The binder covered two neighboring patches on an ArsR family transcriptional regulator from a Desulfurococcaceae archaeon. One was a pair of strands with exposed nonpolar side chains and an acidic turn between them. The other was the end of a helix and the loop after it, which offered backbone groups for hydrogen bonding.

The target sequence was: MKSVELKPEEVNELAKRIKLKVLHEDSDIVLASAPNDDQLVEIVKEILSYKPMNLKEIHYILSGIASEDKIRKALNNLISRGEVYIDSNNGKYILVTT

The starting design, a minibinder of 79 residues, was: QINYVVIVRNKRLFRLMIKLAKDEGFEVDVPDEDEDAEEYRFVISKKELLIVLKKLIQLAINKGSKSFQKYAKIFRKIQ

Co-folded model of the target and the binder:
Amino acid sequence: MKSVELKPEEVNELAKRIKLKVLHEDSDIVLASAPNDDQLVEIVKEILSYKPMNLKEIHYILSGIASEDKIRKALNNLISRGEVYIDSNNGKYILVTT
Amino acid sequence: QINYVVIVRNKRLFRLMIKLAKDEGFEVDVPDEDEDAEEYRFVISKKELLIVLKKLIQLAINKGSKSFQKYAKIFRKIQ
């Protein structure tokens, strides 16, 4: 079974890198726009620039921001563009570097 | 459909917002997360958030809490 192999400090650091458009902020609540499809593609690329990850790991970082289905769509977009491939042996997505 | 990420810096408020959403039957993408977090987040649609905010406003008014003003400000912004 594939599992999440991320340390809590890795998740926290990666989550902090995600920049959302803030619409309102007070002492208790921050309201931000959820990423649109193009923004999510770029967010997933940034996450994968850290290291290869499977879908569950990417969603663990993006839980409360984007659903697994939206992340899968972003990954498929990146694969179709030749920017990401999947290692069929471990299910991890790998950002293509040039 | 317009979606928002809501970041809540108060555990009690976060749990209340989630409870209100679940009472309405809304599915919200909520992290399985520890109790020691400083911030809690979830994603919710505009339509669903307006309903939750309306309920928060009413609860705050009923308790005599001035917090309703903050919730009403958000409500008006996204309405």
């Amino acid at each position: 079974m594939k599992s999440v192999e991320l340390k809590p400090e890795e998740v926290n650091e990666l989550a902090k890198r995600i920049k959302l458009k803030v619409l309102h902020e007070d002492s208790d609540i921050v309201l931000a726009s959820a990423p649109n499809d193009d923004q999510l593609v770029e967010i997933v690329k940034e996450i994968l620039s850290y290291k290869p990850m499977n879908l569950k790991e990417i969603h663990y970082i993006l839980s409360g921001i984007a659903s697994e289905d939206k992340i899968r769509k972003a990954l498929n977009n990146l694969i179709s563009r030749g920017e990401v491939y999947i290692d069929s042996n471990n299910g991890k997505y790998i950002l293509v570097t040039t | 459909q317009i979606n928002y990420v809501v970041i809540v810096r108060n555990k009690r408020l976060f749990r209340l917002m989630i409870k209100l959403a679940k009472d309405e039957g809304f599915e919200v993408d909520v992290p399985d997360e520890d109790e020691d977090a400083e911030e809690y987040r979830f994603v919710i649609s505009k339509k669903e958030l307006l309903i939750v905010l309306k309920k928060l406003i009413q609860l705050a008014i009923n308790k005599g809490s001035k917090s309703f003003q903050k919730y009403a400000k958000i409500f008006r912004k996204i309405q």

All structures and outcomes described here were predicted by computation, and none was tested at the bench.

The binder's first strand paired with the edge of the target's sheet, with N3, V5, I7 and the following loop residue R9 making backbone hydrogen bonds to target A34, A32, V30 and D28. Its second strand lay against target G64 and I65, and its third helix covered target L23, H24 and I29. Each variant was made by editing the binder in the best design so far.

The first variant combined Y4L, R41K and Y71V. Binder Y4 had rested on target L23 and L31, and Y71 on I29, while R41 had hydrogen-bonded to the backbone of target I61 and S63 and lain against G64 and I65. Predicted binding deteriorated relative to the starting design. L4 only grazed the target, V71 made no steady contact, and K41 kept just target G64. The smaller side chains probably covered less nonpolar surface, and lysine lacked arginine's broad array of hydrogen bond donors.

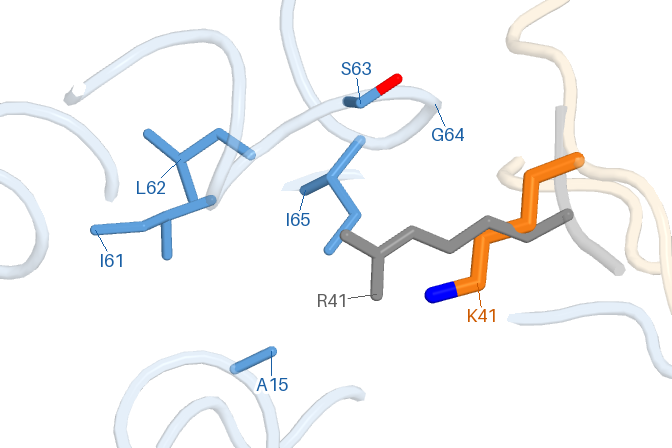
R41K is shown near target I61, S63, G64 and I65, with the old side chain gray, the new one orange and target residues blue. Dashes in these pictures mark polar contacts in a single prediction; the description keeps to bonds found in a majority of the models.

The next variant carried V5M and F42Y. Binder V5 had sat among target L20, A34 and I65, whereas F42 had only brushed G64. The modelled interface was far worse than that of the starting design. M5 kept its backbone hydrogen bond but lost target A34, and Y42 remained marginal. Binder R41 also lost both hydrogen bonds to the target backbone, suggesting that the longer methionine may have disturbed the fit nearby.

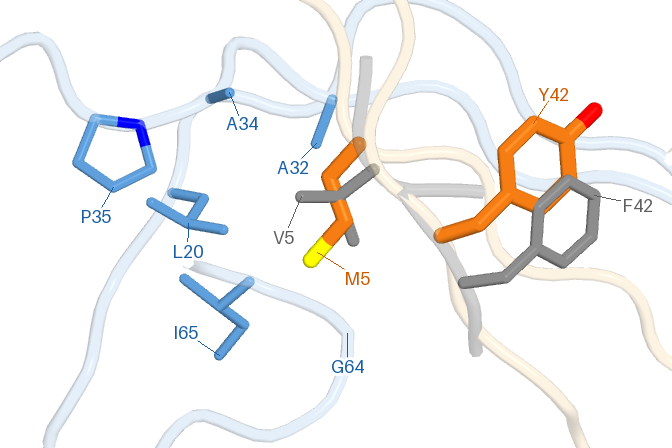
V5M and F42Y are shown with target L20, A34, G64 and I65.

L13F and K70R were tried together. Binder L13 had touched target D28 and I29, and K70 had lain against target D26 while forming a salt bridge with D28. The computed verdict was neutral, and the starting design stayed. R70 reproduced the lysine's contacts, as suited a second cation at an acidic turn. F13 touched only target I29, and binder R9 lost its hold on D28, while binder L49 gained contact with L31.

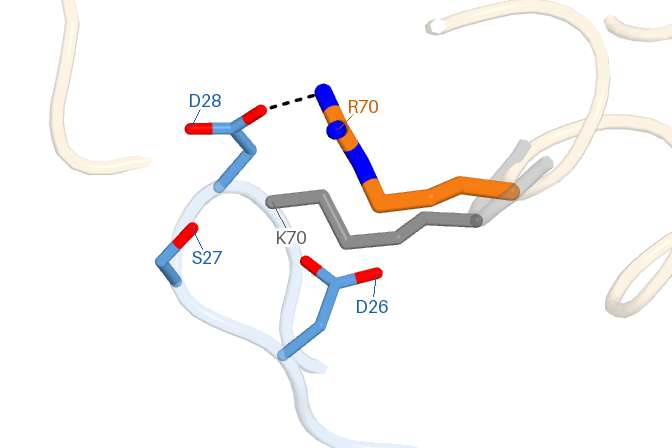
K70R is shown beside target D26, S27 and D28.

K70R was then paired with P31S, which replaced a loop proline that had rested on target S63 and G64. This variant looked like a better binder in the prediction, and both edits were carried forward. R70 now formed salt bridges with both target D26 and D28. S31 hardly touched the target, but its neighbor D32 settled against target Y60 and made a backbone hydrogen bond to S63. Removing proline may have let the loop adjust, since K70R had brought no gain alongside L13F, although neither edit was tried alone.

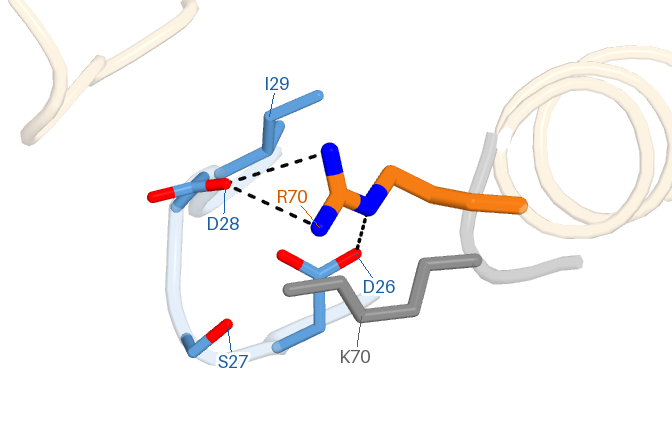
K70R is shown with target D26, S27, D28 and I29.

S31G and K77N followed. Binder S31 had skimmed target S63 and G64, and K77, in the third helix, had touched L23 and H24 and hydrogen-bonded to the L23 backbone. Predicted binding weakened against the best design so far. G31 stayed peripheral, and N77 made no lasting contact, probably for lack of reach. The hydrogen bonds that binder D29 had by then made to target H59 and the G64 backbone also disappeared, perhaps because glycine loosened the loop.

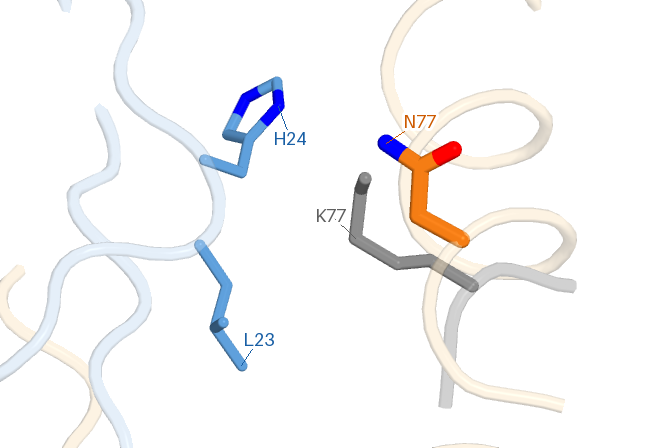
K77N is shown beside target L23 and H24.

Another variant combined V6A, L13H and F42W. Binder L13, in the first helix, had touched target I29, while V6 had only grazed I29 through L31, and F42 had grazed G64. The modelled interface was about equal to that of the best design so far, and the edits were not kept. H13 still met target I29, and A6 and W42 remained marginal. Binder D32 lost its contacts, but new ones, including binder M17 on target I29 and binder L49 on L31, may have compensated.

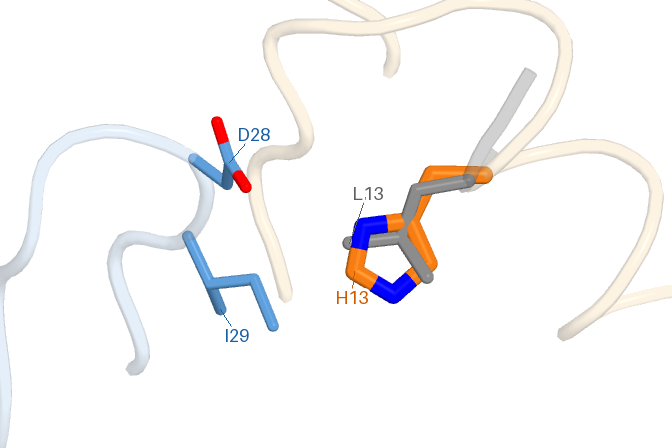
L13H is shown with target D28 and I29.

V5L, D32M and F42Q came next. Binder V5 had fitted against target L20, A34 and I65, D32 had met Y60 and S63, and F42 had scarcely reached G64. The computed verdict was a large loss. L5 kept its backbone bond but packed only against target I65, M32 lost steady contact, and Q42 stayed peripheral. Binder D29 also released target H59 and G64. The D32 contacts had just been lost without net cost, so a poor fit of leucine at position 5 was a plausible contributor.

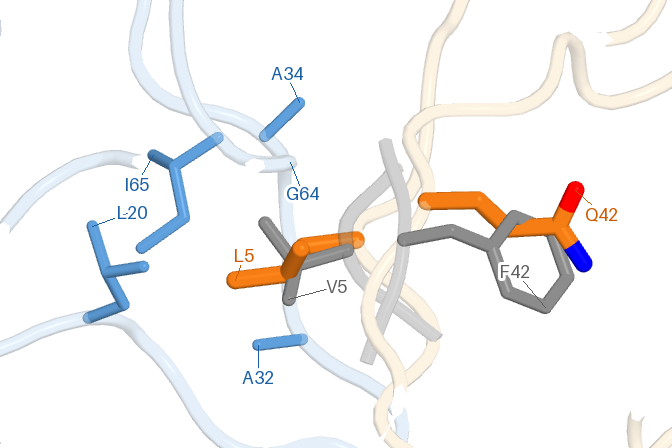
V5L and F42Q are shown with target L20, A34, G64 and I65.

S31Y, R41L and F42L changed two residues at the fringe of target G64, along with the arginine that had bonded to the backbone of target I61 and S63. The variant looked like a far worse binder in the model. Y31 gained packing against target S63 and G64, but L41 kept only G64, L42 had no steady partner, and binder D29 lost its hydrogen bonds. A leucine side chain has no donor for backbone carbonyls, and the added packing apparently could not make up the difference.

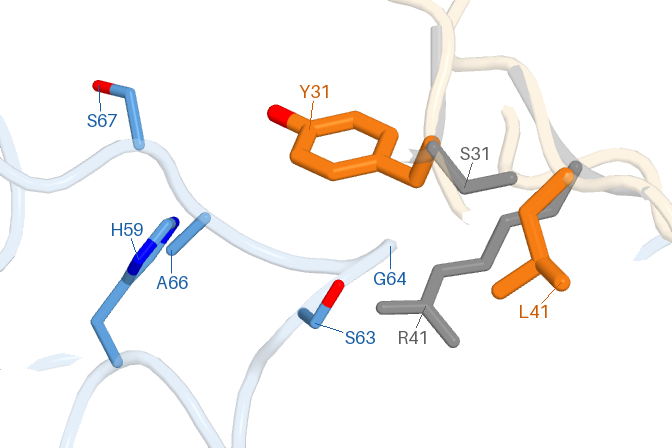
S31Y and R41L are shown near target H59, S63, G64 and S67, with the old binder laid onto the new pose.

Y4V, R9N and S31I were made together. Binder Y4 had covered target L23 and L31, R9 had formed a salt bridge with E25 and touched D28, and S31 had skimmed S63 and G64. Predicted binding deteriorated. V4 still reached both leucines, N9 exchanged the salt bridge for a hydrogen bond to the target S27 backbone, and I31 spread over target G64 through S67. These gains may have been outweighed by the missing charge pair and by binder V5 losing target L20 and I65.

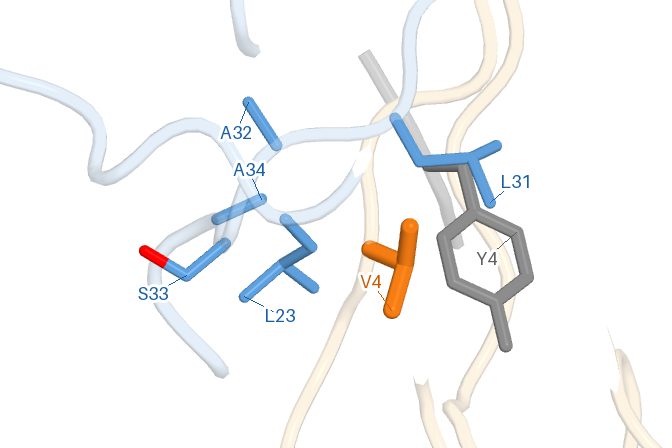
Y4V is shown with target L23, L31, A32, S33 and A34.

S31Q and D32F altered adjacent loop positions, where S31 had made only glancing contact and D32 had engaged target Y60 and S63. The modelled interface was far poorer than that of the best design so far. Q31 lay against target S63 and G64 and hydrogen-bonded to the G64 backbone, but F32 found no stable partner. Binder D29 lost target H59 and binder V5 lost I65, so the bulkier loop may have seated differently at the expense of existing contacts.

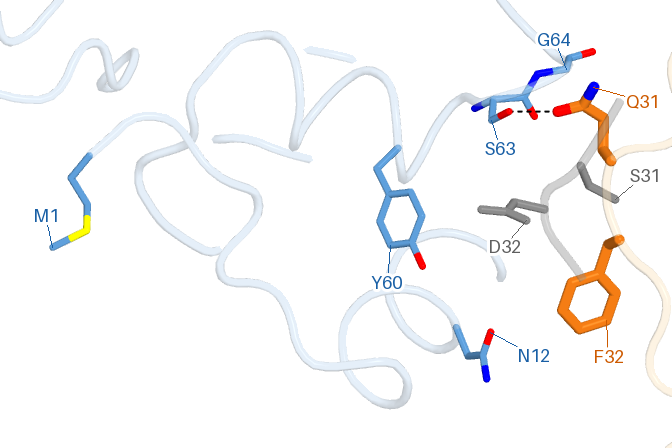
S31Q and D32F are shown with target Y60, S63 and G64.

V5L returned in the company of V8N and V30H. Binder V5 had nestled among target L20, A34 and I65, while V8 had brushed D28 and binder V30 had brushed S63 and G64. The computed verdict was a loss. N8 and H30 remained marginal, L5 again gave up target L20 and A34, and binder D29 again lost its hydrogen bonds. The repetition suggested that compact, β-branched valine suited this site better than a longer side chain.

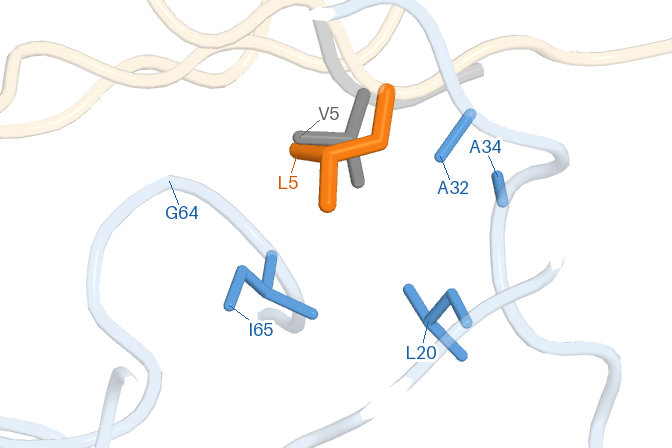
V5L is shown among target L20, A32, A34, G64 and I65.

N10R was combined with R41L. Binder N10 had touched target D28 from a loop, and R41 had bonded to the backbone at the end of the target helix. The variant looked like a much weaker binder in the prediction. R10 made a salt bridge with target D28, but L41 had no steady contact and binder D29 lost target H59 and G64. An extra charge pair with an aspartate already engaged by binder R70 was probably a poor exchange for those hydrogen bonds.

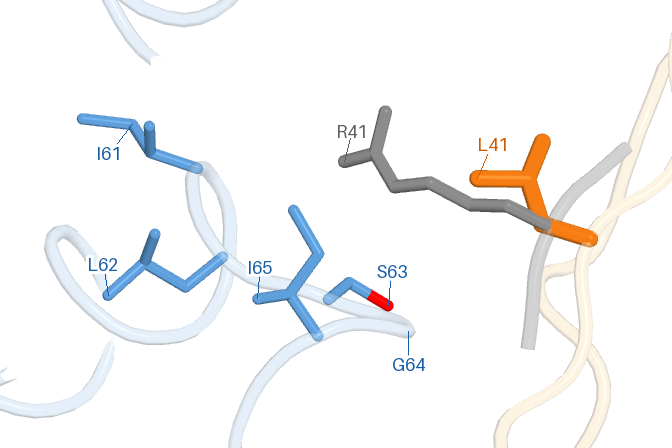
R41L is shown beside target I61, L62, S63, G64 and I65.

R9H and R41W replaced two arginines, the first of which had paired with target E25 and the second with the backbone of target I61 and S63. Predicted binding deteriorated sharply. H9 kept its contacts with target D28 but not the salt bridge, and W41 touched only G64. Aromatic rings apparently could not stand in for arginine's reach and charge, although the cost could not be divided between the two edits.

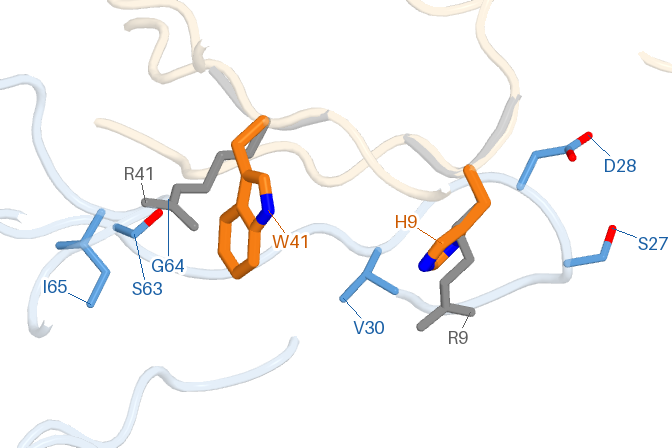
R41W and R9H are shown with target S27, D28, S63, G64 and I65, with the old binder laid onto the new pose.

Y4F, I74V and I78A trimmed three side chains facing the target's strands. Binder Y4 had rested on target L23 and L31, I74 had met H24 and I29, and I78 had grazed L31. The modelled interface was better than that of the best design so far, and all three edits were carried forward. F4 kept both leucines, V74 added target L31 to its contacts, and A78 stayed peripheral. Binder K73 gained target H24, while K77 released L23. Smaller helix side chains may have allowed a closer fit, and the tyrosine hydroxyl appeared dispensable, but no edit could be credited alone.

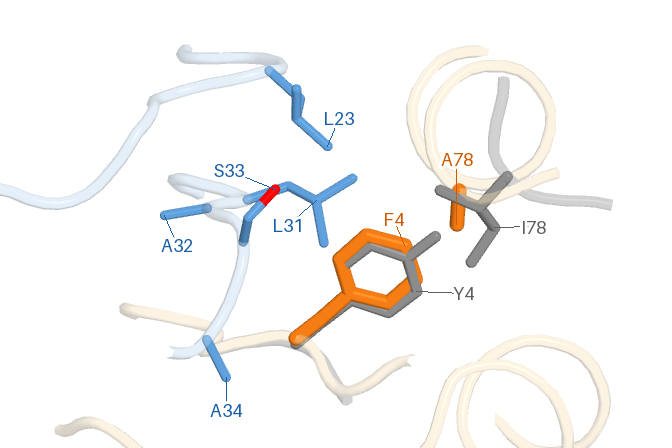
Y4F and I78A are shown with target L23, L31, A32, S33 and A34.

F4L and D29N were applied to that design. Binder F4 had spanned target L23 and L31, and D29 had lain against H59 and S67 while hydrogen-bonding to H59 and the G64 backbone. The computed verdict was a large loss. L4 retained only target L31, N29 merely brushed G64, and binder R41 and V43 each lost a hydrogen bond to the target backbone. Leucine probably lacked the ring's span, and the neutral amide may have been unable to replace the carboxylate.

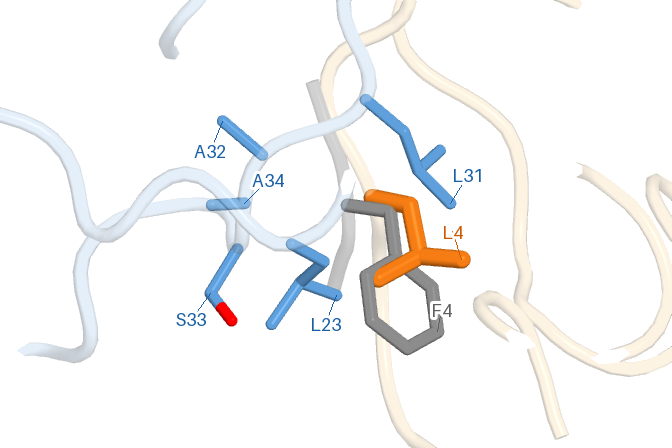
F4L is shown beside target L23, L31, A32, S33 and A34.

D29L was paired with Y71M. Binder D29 had engaged target H59, G64 and S67, and Y71 had covered target I29. The variant looked like a far worse binder in the prediction. M71 kept that contact, whereas L29 lay against target A66 and S67 without hydrogen bonds. Binder V43 lost its backbone bond to target G64, and V74 lost L31. As with asparagine, the loss of aspartate's polar contacts was a likely cause, though it was not isolated.

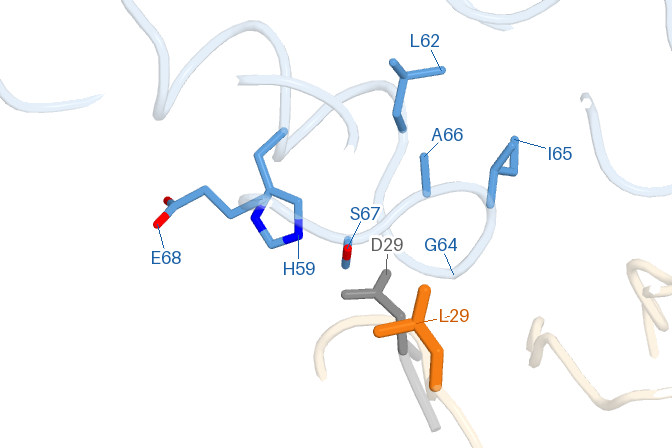
D29L is shown with target H59, G64, A66 and S67.

The best design overall carried Y4F, P31S, K70R, I74V and I78A. It was predicted to bind far better than the starting design, and its interface was modelled with confidence.

Its sequence was: QINFVVIVRNKRLFRLMIKLAKDEGFEVDVSDEDEDAEEYRFVISKKELLIVLKKLIQLAINKGSKSFQRYAKVFRKAQ

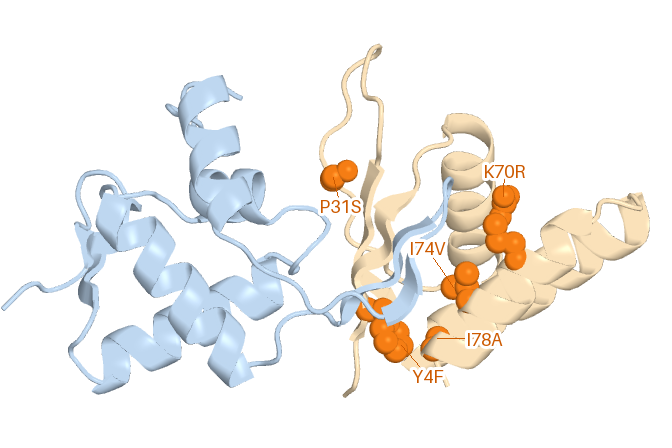
The whole final complex is shown with the target pale blue, the binder pale orange and the side chains that differ from the start as orange spheres.

Along the target's strands, the predictions favored a paired binder strand bearing an aromatic ring at position 4, over target L23 and L31, and valine at position 5, among target L20, A34 and I65. Binder Y71 and a modest nonpolar residue at 74 covered target I29. At the acidic turn they favored long cations, with binder R9 facing target E25 and R70 facing D26 and D28. At the target's helix end and loop they favored polar partners, namely binder R41 for the backbone of I61 and S63 and binder D29 for H59 and G64, supported by binder V43 against G64 and I65 and by serine at binder position 31.

Binder positions 6, 13 and 42 tolerated some change. The predictions disfavored variants that lengthened V5, removed the ring at position 4, replaced R9, D29 or R41, or put bulky residues at 31 and 32, although each of these was inferred from edits made in combination. New contacts in the binder's loops did not rescue predicted binding when the hydrogen bonds of D29 or R41 were lost.